# Designing an antibody Fv against a cupin domain

The target is a cupin domain-containing protein from Campylobacterales.

Target sequence: MNIFENLNIPKVGENFEALYEKDGILIERIISSDTPDIKEYSQPYDEWLVLLKGEATLEINHEMILLEVGDTKLIKKDTPHKVISTKKGTIWLCIHLKNR

Starting Fv, with heavy (H:) and light (L:) chains each numbered sequentially: VH: EVQLVESGGGLVQPGGSLRLSCAASGFTISNYEMHWVRQAPGKGLEWLGEIQPKEGKTDYADSVKGRFTISADTSKNTAYLQMNSLRAEDTAVYYCARVEQYGSIKIILYWGQGTLVTVSS VL: DIQMTQSPSSLSASVGDRVTITCRASQDIGERLAWYQQKPGKAPKLLIYSLGWLASGVPSRFSGSGSGTDFTLTISSLQPEDFATYYCQQFKSLPYTFGQGTKVEIK

Backbone model:
Amino acid sequence: MNIFENLNIPKVGENFEALYEKDGILIERIISSDTPDIKEYSQPYDEWLVLLKGEATLEINHEMILLEVGDTKLIKKDTPHKVISTKKGTIWLCIHLKNR
Amino acid sequence: EVQLVESGGGLVQPGGSLRLSCAASGFTISNYEMHWVRQAPGKGLEWLGEIQPKEGKTDYADSVKGRFTISADTSKNTAYLQMNSLRAEDTAVYYCARVEQYGSIKIILYWGQGTLVTVSS
Amino acid sequence: DIQMTQSPSSLSASVGDRVTITCRASQDIGERLAWYQQKPGKAPKLLIYSLGWLASGVPSRFSGSGSGTDFTLTISSLQPEDFATYYCQQFKSLPYTFGQGTKVEIK
Repeated sequence: MNIFENLNIPKVGENFEALYEKDGILIERIISSDTPDIKEYSQPYDEWLVLLKGEATLEINHEMILLEVGDTKLIKKDTPHKVISTKKGTIWLCIHLKNR
Repeated sequence: EVQLVESGGGLVQPGGSLRLSCAASGFTISNYEMHWVRQAPGKGLEWLGEIQPKEGKTDYADSVKGRFTISADTSKNTAYLQMNSLRAEDTAVYYCARVEQYGSIKIILYWGQGTLVTVSS
Repeated sequence: DIQMTQSPSSLSASVGDRVTITCRASQDIGERLAWYQQKPGKAPKLLIYSLGWLASGVPSRFSGSGSGTDFTLTISSLQPEDFATYYCQQFKSLPYTFGQGTKVEIK
């Protein structure tokens, strides 16, 4: 699999594609539109992400954080966050660490 | 506090119609995928269908496809289940539920308390 | 459609017993499975999703395991409040089917 190929850029929100899921680890490719979903997340597990293409702004614990290509972020469990803006076709790699 | 309250259940004759409501509070319904689930007396849970938040796309179980319609009214923060051509086997407690989504992971975390529909002569 | 088969359909147990309930999917669902508890006259309540994510307020005596097609819910030391019916549900693909349920009763 090439993470930069066979892209389906959504008209609104994000598309999520599971690449690997085993032993409490989910690795997924996320492809964003320029109109991110308007909702706040606060999942009960750690999430690590890297931005591979495009750009995004996150709000994490009410702080604005700009992400450029190559930037990584660990979002600890139970941490409120939301996507504020994304460039159309932004690609993220996200690792959900569903085990403690 | 997230709450879901179903209403509109009651007694209806076979072949009749009934519309159930699911009033949401503590969140904006148009931002969340909503499911309908039923449980016939003494039986297990049966998933009936869903409505996606933004584009209003719906999907249904084969048992109700063509007879039941799921919709939502954002201005009333309410989801609906329109049930037509009702049969005796549709007798059940009907639940609405809010889906939590974390990336591609989906779960039902919030359930209403249910409303009873009895289809009988 | 993906069929979910629970076993046993019912069981009797005493307070303090270790209880194991299984759920088998007709197709590989990865880890896309949730467990629910339902008491008579009440709505179902989420217990566990995926491999062992306990919902808020769920005691640590509940645990989940498995992947692919075979899944297990374990209650390590049964308590009086755990007598209920338990359901699994898959979230891999539409329709998101439930198992038929497992009733846990007092011996």

Every structure and every effect on binding described here is a computational prediction, and none has been measured.

## CDR-H2 and the CDR-L2 region

Candidate 1 combines H:K54→S, L:L51→M and L:A55→G. H:K54, in CDR-H2, only grazes target P36, D37 and I38 (residues without a prefix are always the target's). In CDR-L2, L:L51 rests on D23 and L:A55 has no stable contact. The prediction is that these substitutions weaken binding, so the starting design stays. The model cannot place this variant with confidence. Serine may be too short to reach the target, or glycine may loosen CDR-L2, but the effects cannot be separated.

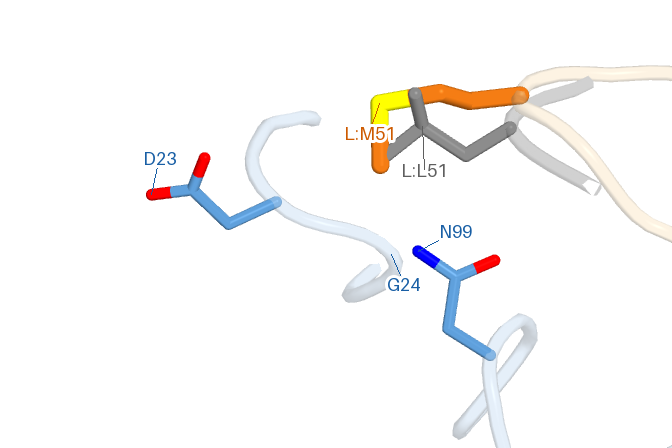
L:L51→M near target D23, G24 and N99, with the old side chain in gray, the new one in orange and target residues in blue. The close-ups each come from a single predicted structure, whose polar contacts are dashed; some don't hold up in repeat predictions, and the text doesn't count them.

Candidate 2 makes H:K54→R, at the same lightly touching position, and L:Y49→F, at a framework residue that lies against P44. In their presence, predicted binding is enhanced, and this becomes the best design so far. H:R54 hydrogen-bonds to the backbone of T35 and P36 and packs against I38, while L:F49 covers both P44 and Y45. H:Y32 also meets K39, although the hydrogen bonds from L:E31 to G24 and from L:S50 to K98 are lost. Arginine offers more hydrogen-bond donors than lysine, and phenylalanine suits a patch of proline and aromatic rings, so either could explain the gain.

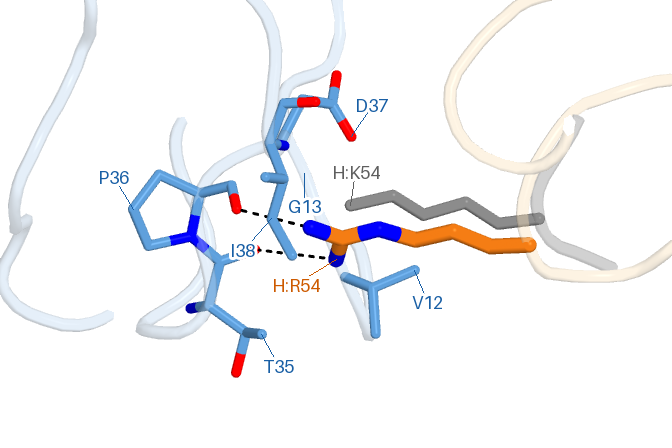
H:K54→R beside target T35, P36, D37 and I38.

## CDR-H3 and the target's strands

Candidate 3 carries H:S104→Y, L:E31→I and L:S50→T. H:S104 hydrogen-bonds to the strand residue E28 through both backbone and side chain. L:E31, in CDR-L1, lies against E21 and K22, close to the like charge of E21, and bonds to the D23 backbone. L:S50 just brushes E21. Relative to the best design so far, the modelled interaction is weaker, and the set is dropped.

H:Y104 spreads over A18, E21 and L26 and bonds to E21, but keeps only its backbone bond to E28. L:I31 contacts E21 and L26, and L:T50 makes no lasting contact. The added packing may not repay the lost side-chain bond to E28.

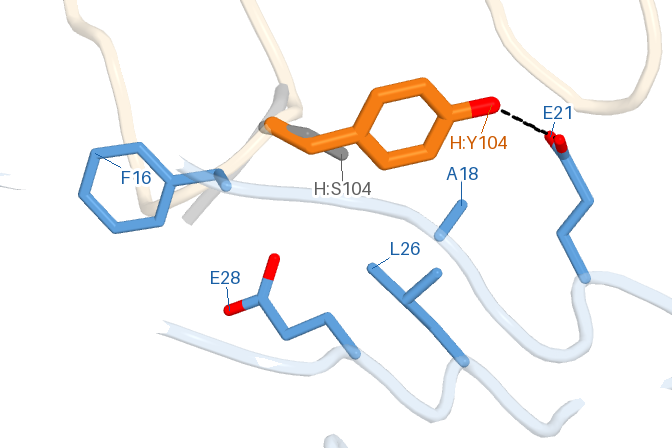
H:S104→Y among target A18, E21, L26 and E28.

Candidate 4 pairs H:G103→S with H:S104→N. The glycine sits in light contact with F16, E28 and H96, next to the serine that holds E28. The binder bearing both is predicted to fall far below the best design so far, and no reliable pose emerges. Glycine takes up little room and allows backbone angles that other residues resist, so even serine might distort the loop. Asparagine might also fit E28 poorly.

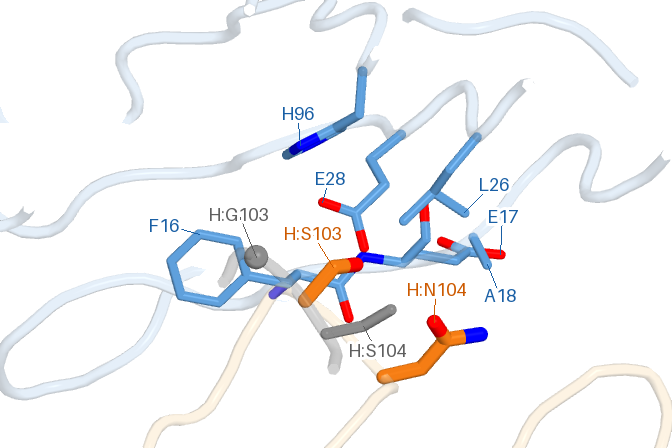
H:G103→S and H:S104→N laid onto the earlier design's pose, near target F16, E28 and H96.

Candidate 5 introduces H:R54→N and H:G103→R, replacing the arginine that engages T35, P36 and I38 and the glycine beside F16, E28 and H96. Here the substitutions sharply lower predicted binding and are not kept. The complex is too uncertain for contacts to be read. Asparagine lacks the reach and charge of arginine, and a long side chain at H:103 could disturb the loop.

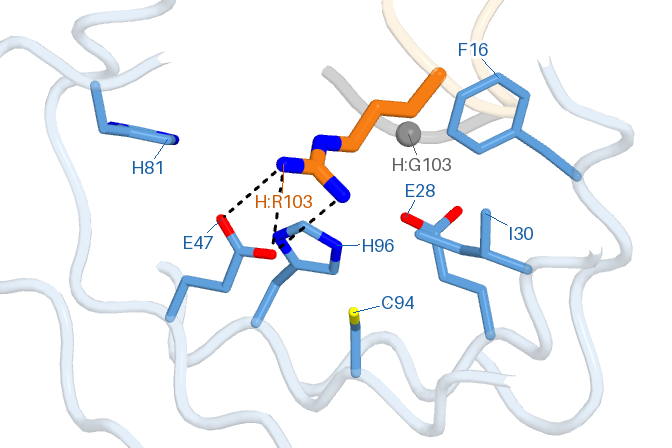
H:G103→R near target F16, E28, E47 and H96.

Candidate 6 tests H:G103→Y with L:E31→R, at the same glycine and at the glutamate next to E21, K22 and D23. This variant is expected to bind much less tightly than the best design so far, which stands. Again the pose is unresolved. A positive charge near E21 looks reasonable on paper, but any benefit could be hidden by the change at H:103.

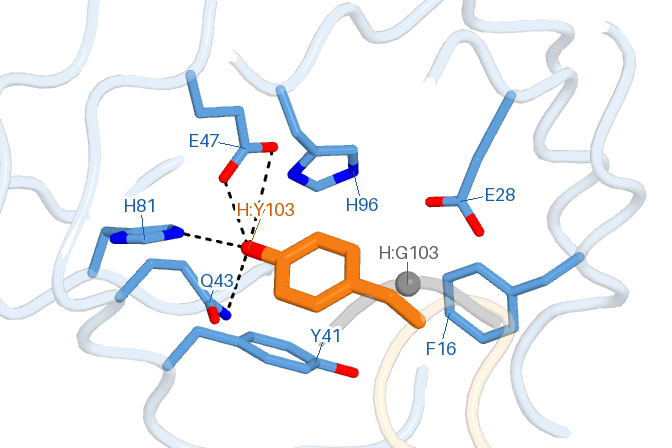
H:G103→Y near target F16, E28, Q43 and H96.

Candidate 7 has one substitution, H:E100→L, at a CDR-H3 residue that hardly reaches E40. It is predicted to weaken binding greatly and is discarded. No trustworthy pose is found, and so faint a contact does not explain the loss. The glutamate may help shape the loop, which would make it important even with little direct contact.

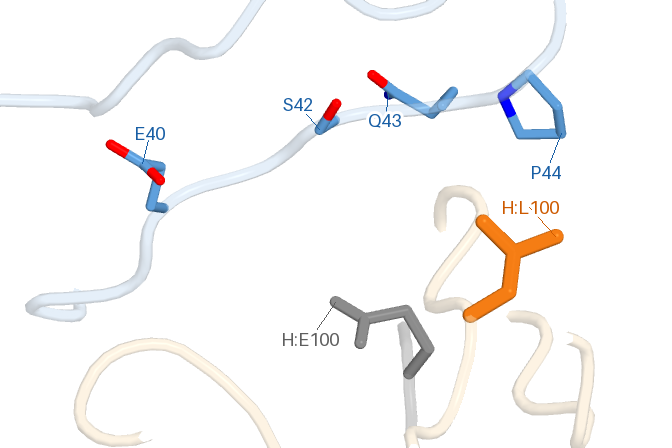
H:E100→L near target E40, S42, Q43 and P44.

## The loops around the center

Candidate 8 combines H:N31→D, H:Y102→F and L:W53→F. H:N31, in CDR-H1, packs against I38 and bonds to its backbone. H:Y102 lies along Q43, P44 and Y45, and L:W53, in CDR-L2, covers Y45, H96, L97 and K98. With these substitutions, computed binding appears essentially unaffected, and the best design so far is retained.

H:D31 keeps the packing but loses the bond, H:F102 keeps Q43 and P44, and L:F53 touches Y45, K98 and R100. Elsewhere, H:R54 gains a salt bridge to D37 and H:E55 meets V12. Losses and gains may cancel, and the conserved aromatic rings probably preserve most of the packing.

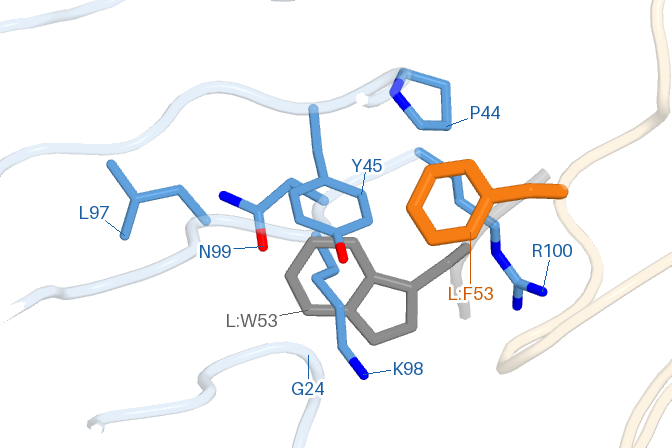
L:W53→F near target Y45, L97, K98 and R100.

Candidate 9 makes H:G103→F, L:L54→Y and L:S56→M. Besides the glycine near F16, E28 and H96, this replaces two CDR-L2 residues: L:L54, which skims P44, and L:S56, which hydrogen-bonds to D78. The predicted interaction is far weaker than in the best design so far, so none is adopted. The model settles on no dependable pose. Methionine cannot donate serine's hydrogen bond, and either new ring could reshape its loop.

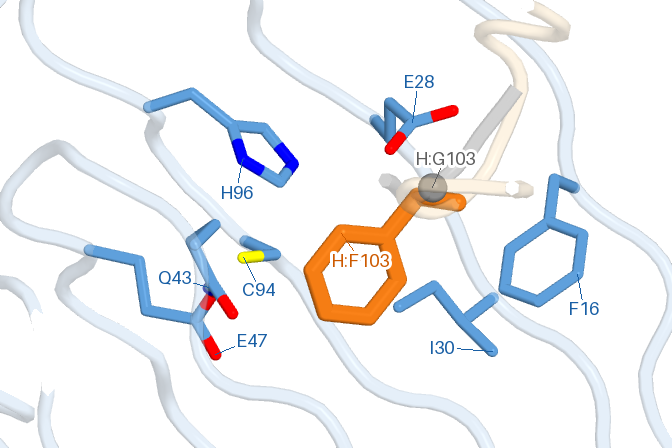
H:G103→F near target F16, E28, I30 and H96.

Candidate 10 brings together H:N31→P, L:G30→K and L:L51→F. H:N31 holds I38, while neither L:G30, in CDR-L1, nor L:L51 has a persistent contact in the current complex. The binder bearing them is predicted to outperform the best design so far and takes its place.

H:P31 packs against K39 and bonds to it through the backbone. L:K30 lies against E21, and L:F51 reaches D23, G24, K98 and N99. H:R54 trades its bonds to T35 and P36 for a salt bridge to D37, L:E31 regains G24, and L:W53 loses L97. Proline may stiffen CDR-H1, lysine suits an acidic neighbor, and phenylalanine fills space that leucine left unused. Their individual shares are unknown.

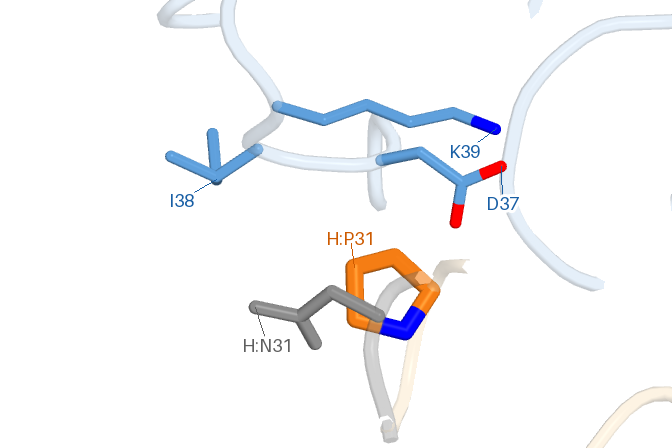
H:N31→P beside target D37, I38 and K39.

Candidate 11 makes H:S104→T and L:E31→S. H:S104 still holds E28. L:E31 bonds to the D23 and G24 backbone and forms a salt bridge with K98, but remains close to the negative E21. Here the pair raises predicted binding, and both are carried forward.

H:T104 keeps both kinds of bond to E28 and adds packing on F16, E17 and E28. L:S31 packs against E21 and bonds to it through backbone and side chain. L:F51 now also reaches K22 and I25 and makes a backbone bond to K98. Threonine keeps a short hydroxyl side chain, which the earlier tyrosine and asparagine lacked. Serine at L:31 probably replaces repulsion with a hydrogen bond, though either substitution could dominate.

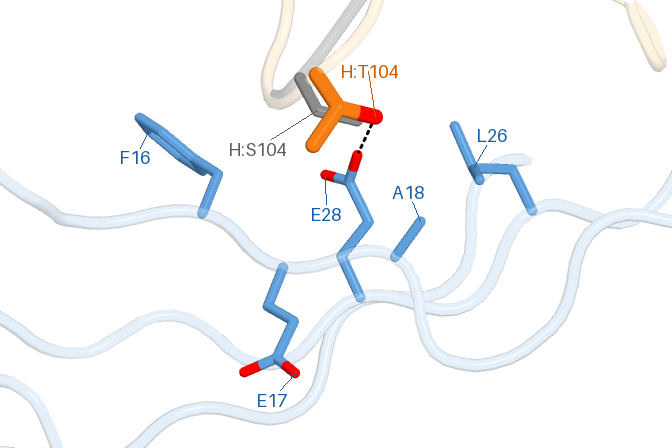
H:S104→T beside target F16, E17 and E28.

## The light-chain face and its surroundings

Candidate 12 pairs L:F51→K with L:L54→Y. L:F51 lies across E21, K22, G24 and I25 and bonds to K98 through its backbone, whereas L:L54 scarcely meets P44. This variant is expected to bind far less tightly than the best design so far and is set aside. Its placement is uncertain. Lysine would remove a broad packing surface and put positive charge near K22 and K98, though the tyrosine may also be responsible.

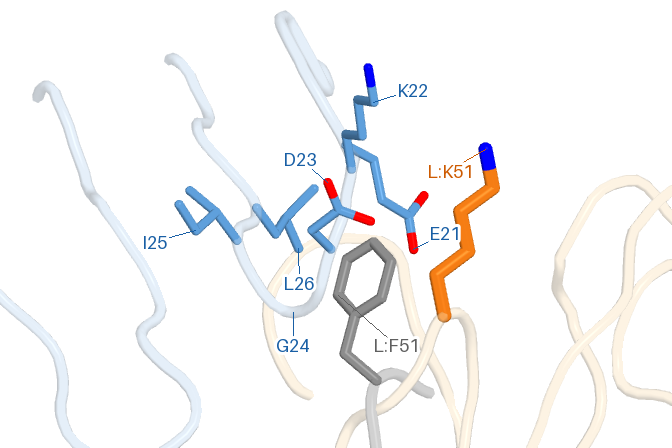
L:F51→K near target E21, K22, G24 and I25.

Candidate 13 restores the original tyrosine with L:F49→Y and adds L:L54→R. L:F49 covers P44 and Y45, and L:L54 is at the edge of P44. The prediction is that they weaken binding greatly, so both are rejected. Yet the new residues touch the target just as the old ones did, and the only loss is the packing of L:S31 on E21. The contacts do not explain a drop this large. L:L54 might support CDR-L2 from within.

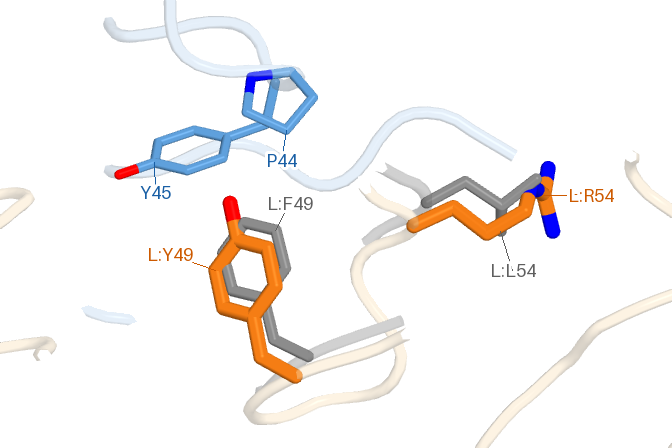
L:F49→Y and L:L54→R beside target P44 and Y45.

Candidate 14 combines H:G103→R, L:F49→V and L:S56→R. The glycine lightly touches F16 and E28, L:F49 rests on P44 and Y45, and L:S56 bonds to D78. In their presence, modelled binding is greatly diminished, and the best design so far is unchanged.

H:R103 packs against F16, E28 and I30 and forms a salt bridge with E47. L:R56 pairs with D78 and bonds to S42. However, L:V49 only grazes P44, H:Y102 leaves P44 for Y41 and E47, H:T104 loses E17, and L:F51 loses its bond to K98. The new salt bridges apparently cannot make up for a rearranged CDR-H3 and an uncovered P44–Y45 patch.

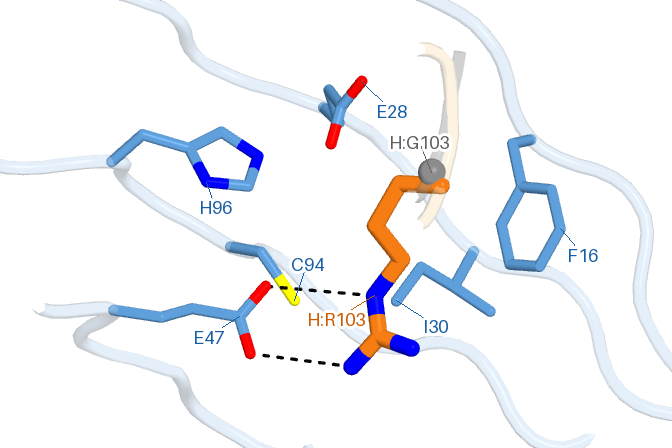
H:G103→R among target F16, E28, I30 and E47.

Candidate 15 makes only L:Y96→W, at a CDR-L3 position with no stable target contact. Relative to the best design so far, it makes the predicted interaction stronger, and it is kept. The tryptophan does not engage the target either, and L:F51 loses its backbone bond to K98, so the contacts leave the gain unexplained. This position usually lies where the heavy and light chains meet, and a larger ring might steady them or CDR-H3.

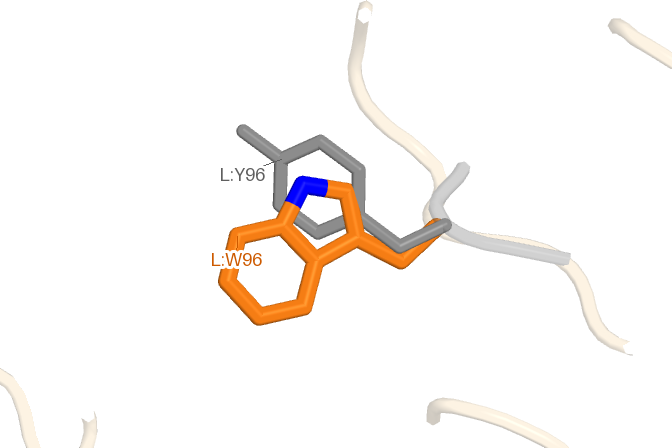
L:Y96→W, with no target residue close enough to be drawn.

## The whole interface

Candidate 15 is the best design overall, with a confidently modelled interface and far better predicted binding than the start. It carries H:N31→P, H:K54→R, H:S104→T, L:G30→K, L:E31→S, L:Y49→F, L:L51→F and L:Y96→W.

Final sequence: VH: EVQLVESGGGLVQPGGSLRLSCAASGFTISPYEMHWVRQAPGKGLEWLGEIQPREGKTDYADSVKGRFTISADTSKNTAYLQMNSLRAEDTAVYYCARVEQYGTIKIILYWGQGTLVTVSS VL: DIQMTQSPSSLSASVGDRVTITCRASQDIKSRLAWYQQKPGKAPKLLIFSFGWLASGVPSRFSGSGSGTDFTLTISSLQPEDFATYYCQQFKSLPWTFGQGTKVEIK

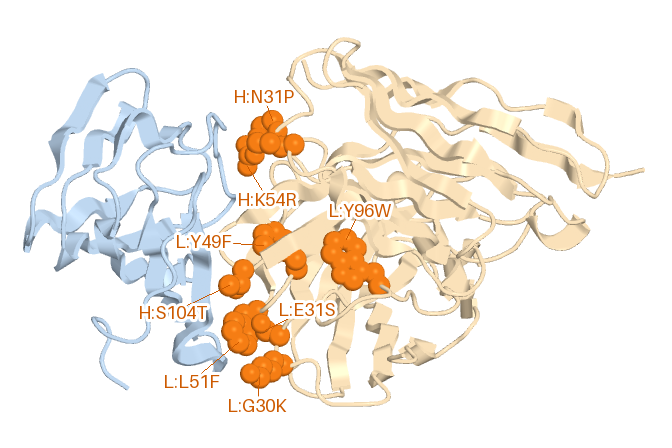
The final complex, with the target in pale blue, the binder in pale orange and side chains that differ from the start as orange spheres.

On the target's strands, the predictions favor a small hydroxyl side chain at H:104 to hold E28, with H:I105 packing on L26. Around E21 they favor neutral polar or positive residues, supplied by L:K30, L:S31 and L:R32.

They also favor aromatic rings over the neighboring surface: H:Y102 and L:F49 on P44 and Y45, L:W53 on L26, Y45, H96 and K98, and L:F51 across the E21–I25 turn. At the edges, H:R54 pairs with D37, H:P31 and H:Y32 meet K39, and L:S56 bonds to D78. Tryptophan is preferred at L:96, apparently for an indirect reason.

The predictions argue against leucine in place of H:E100. They also discourage replacing H:G103 or L:L54, shrinking the ring at L:49 to valine, and putting lysine at L:51, although those changes were only tried alongside others. Extra contacts and salt bridges are not enough on their own, and the favored designs leave the lightly touching H:E100, H:G103 and L:L54 in place.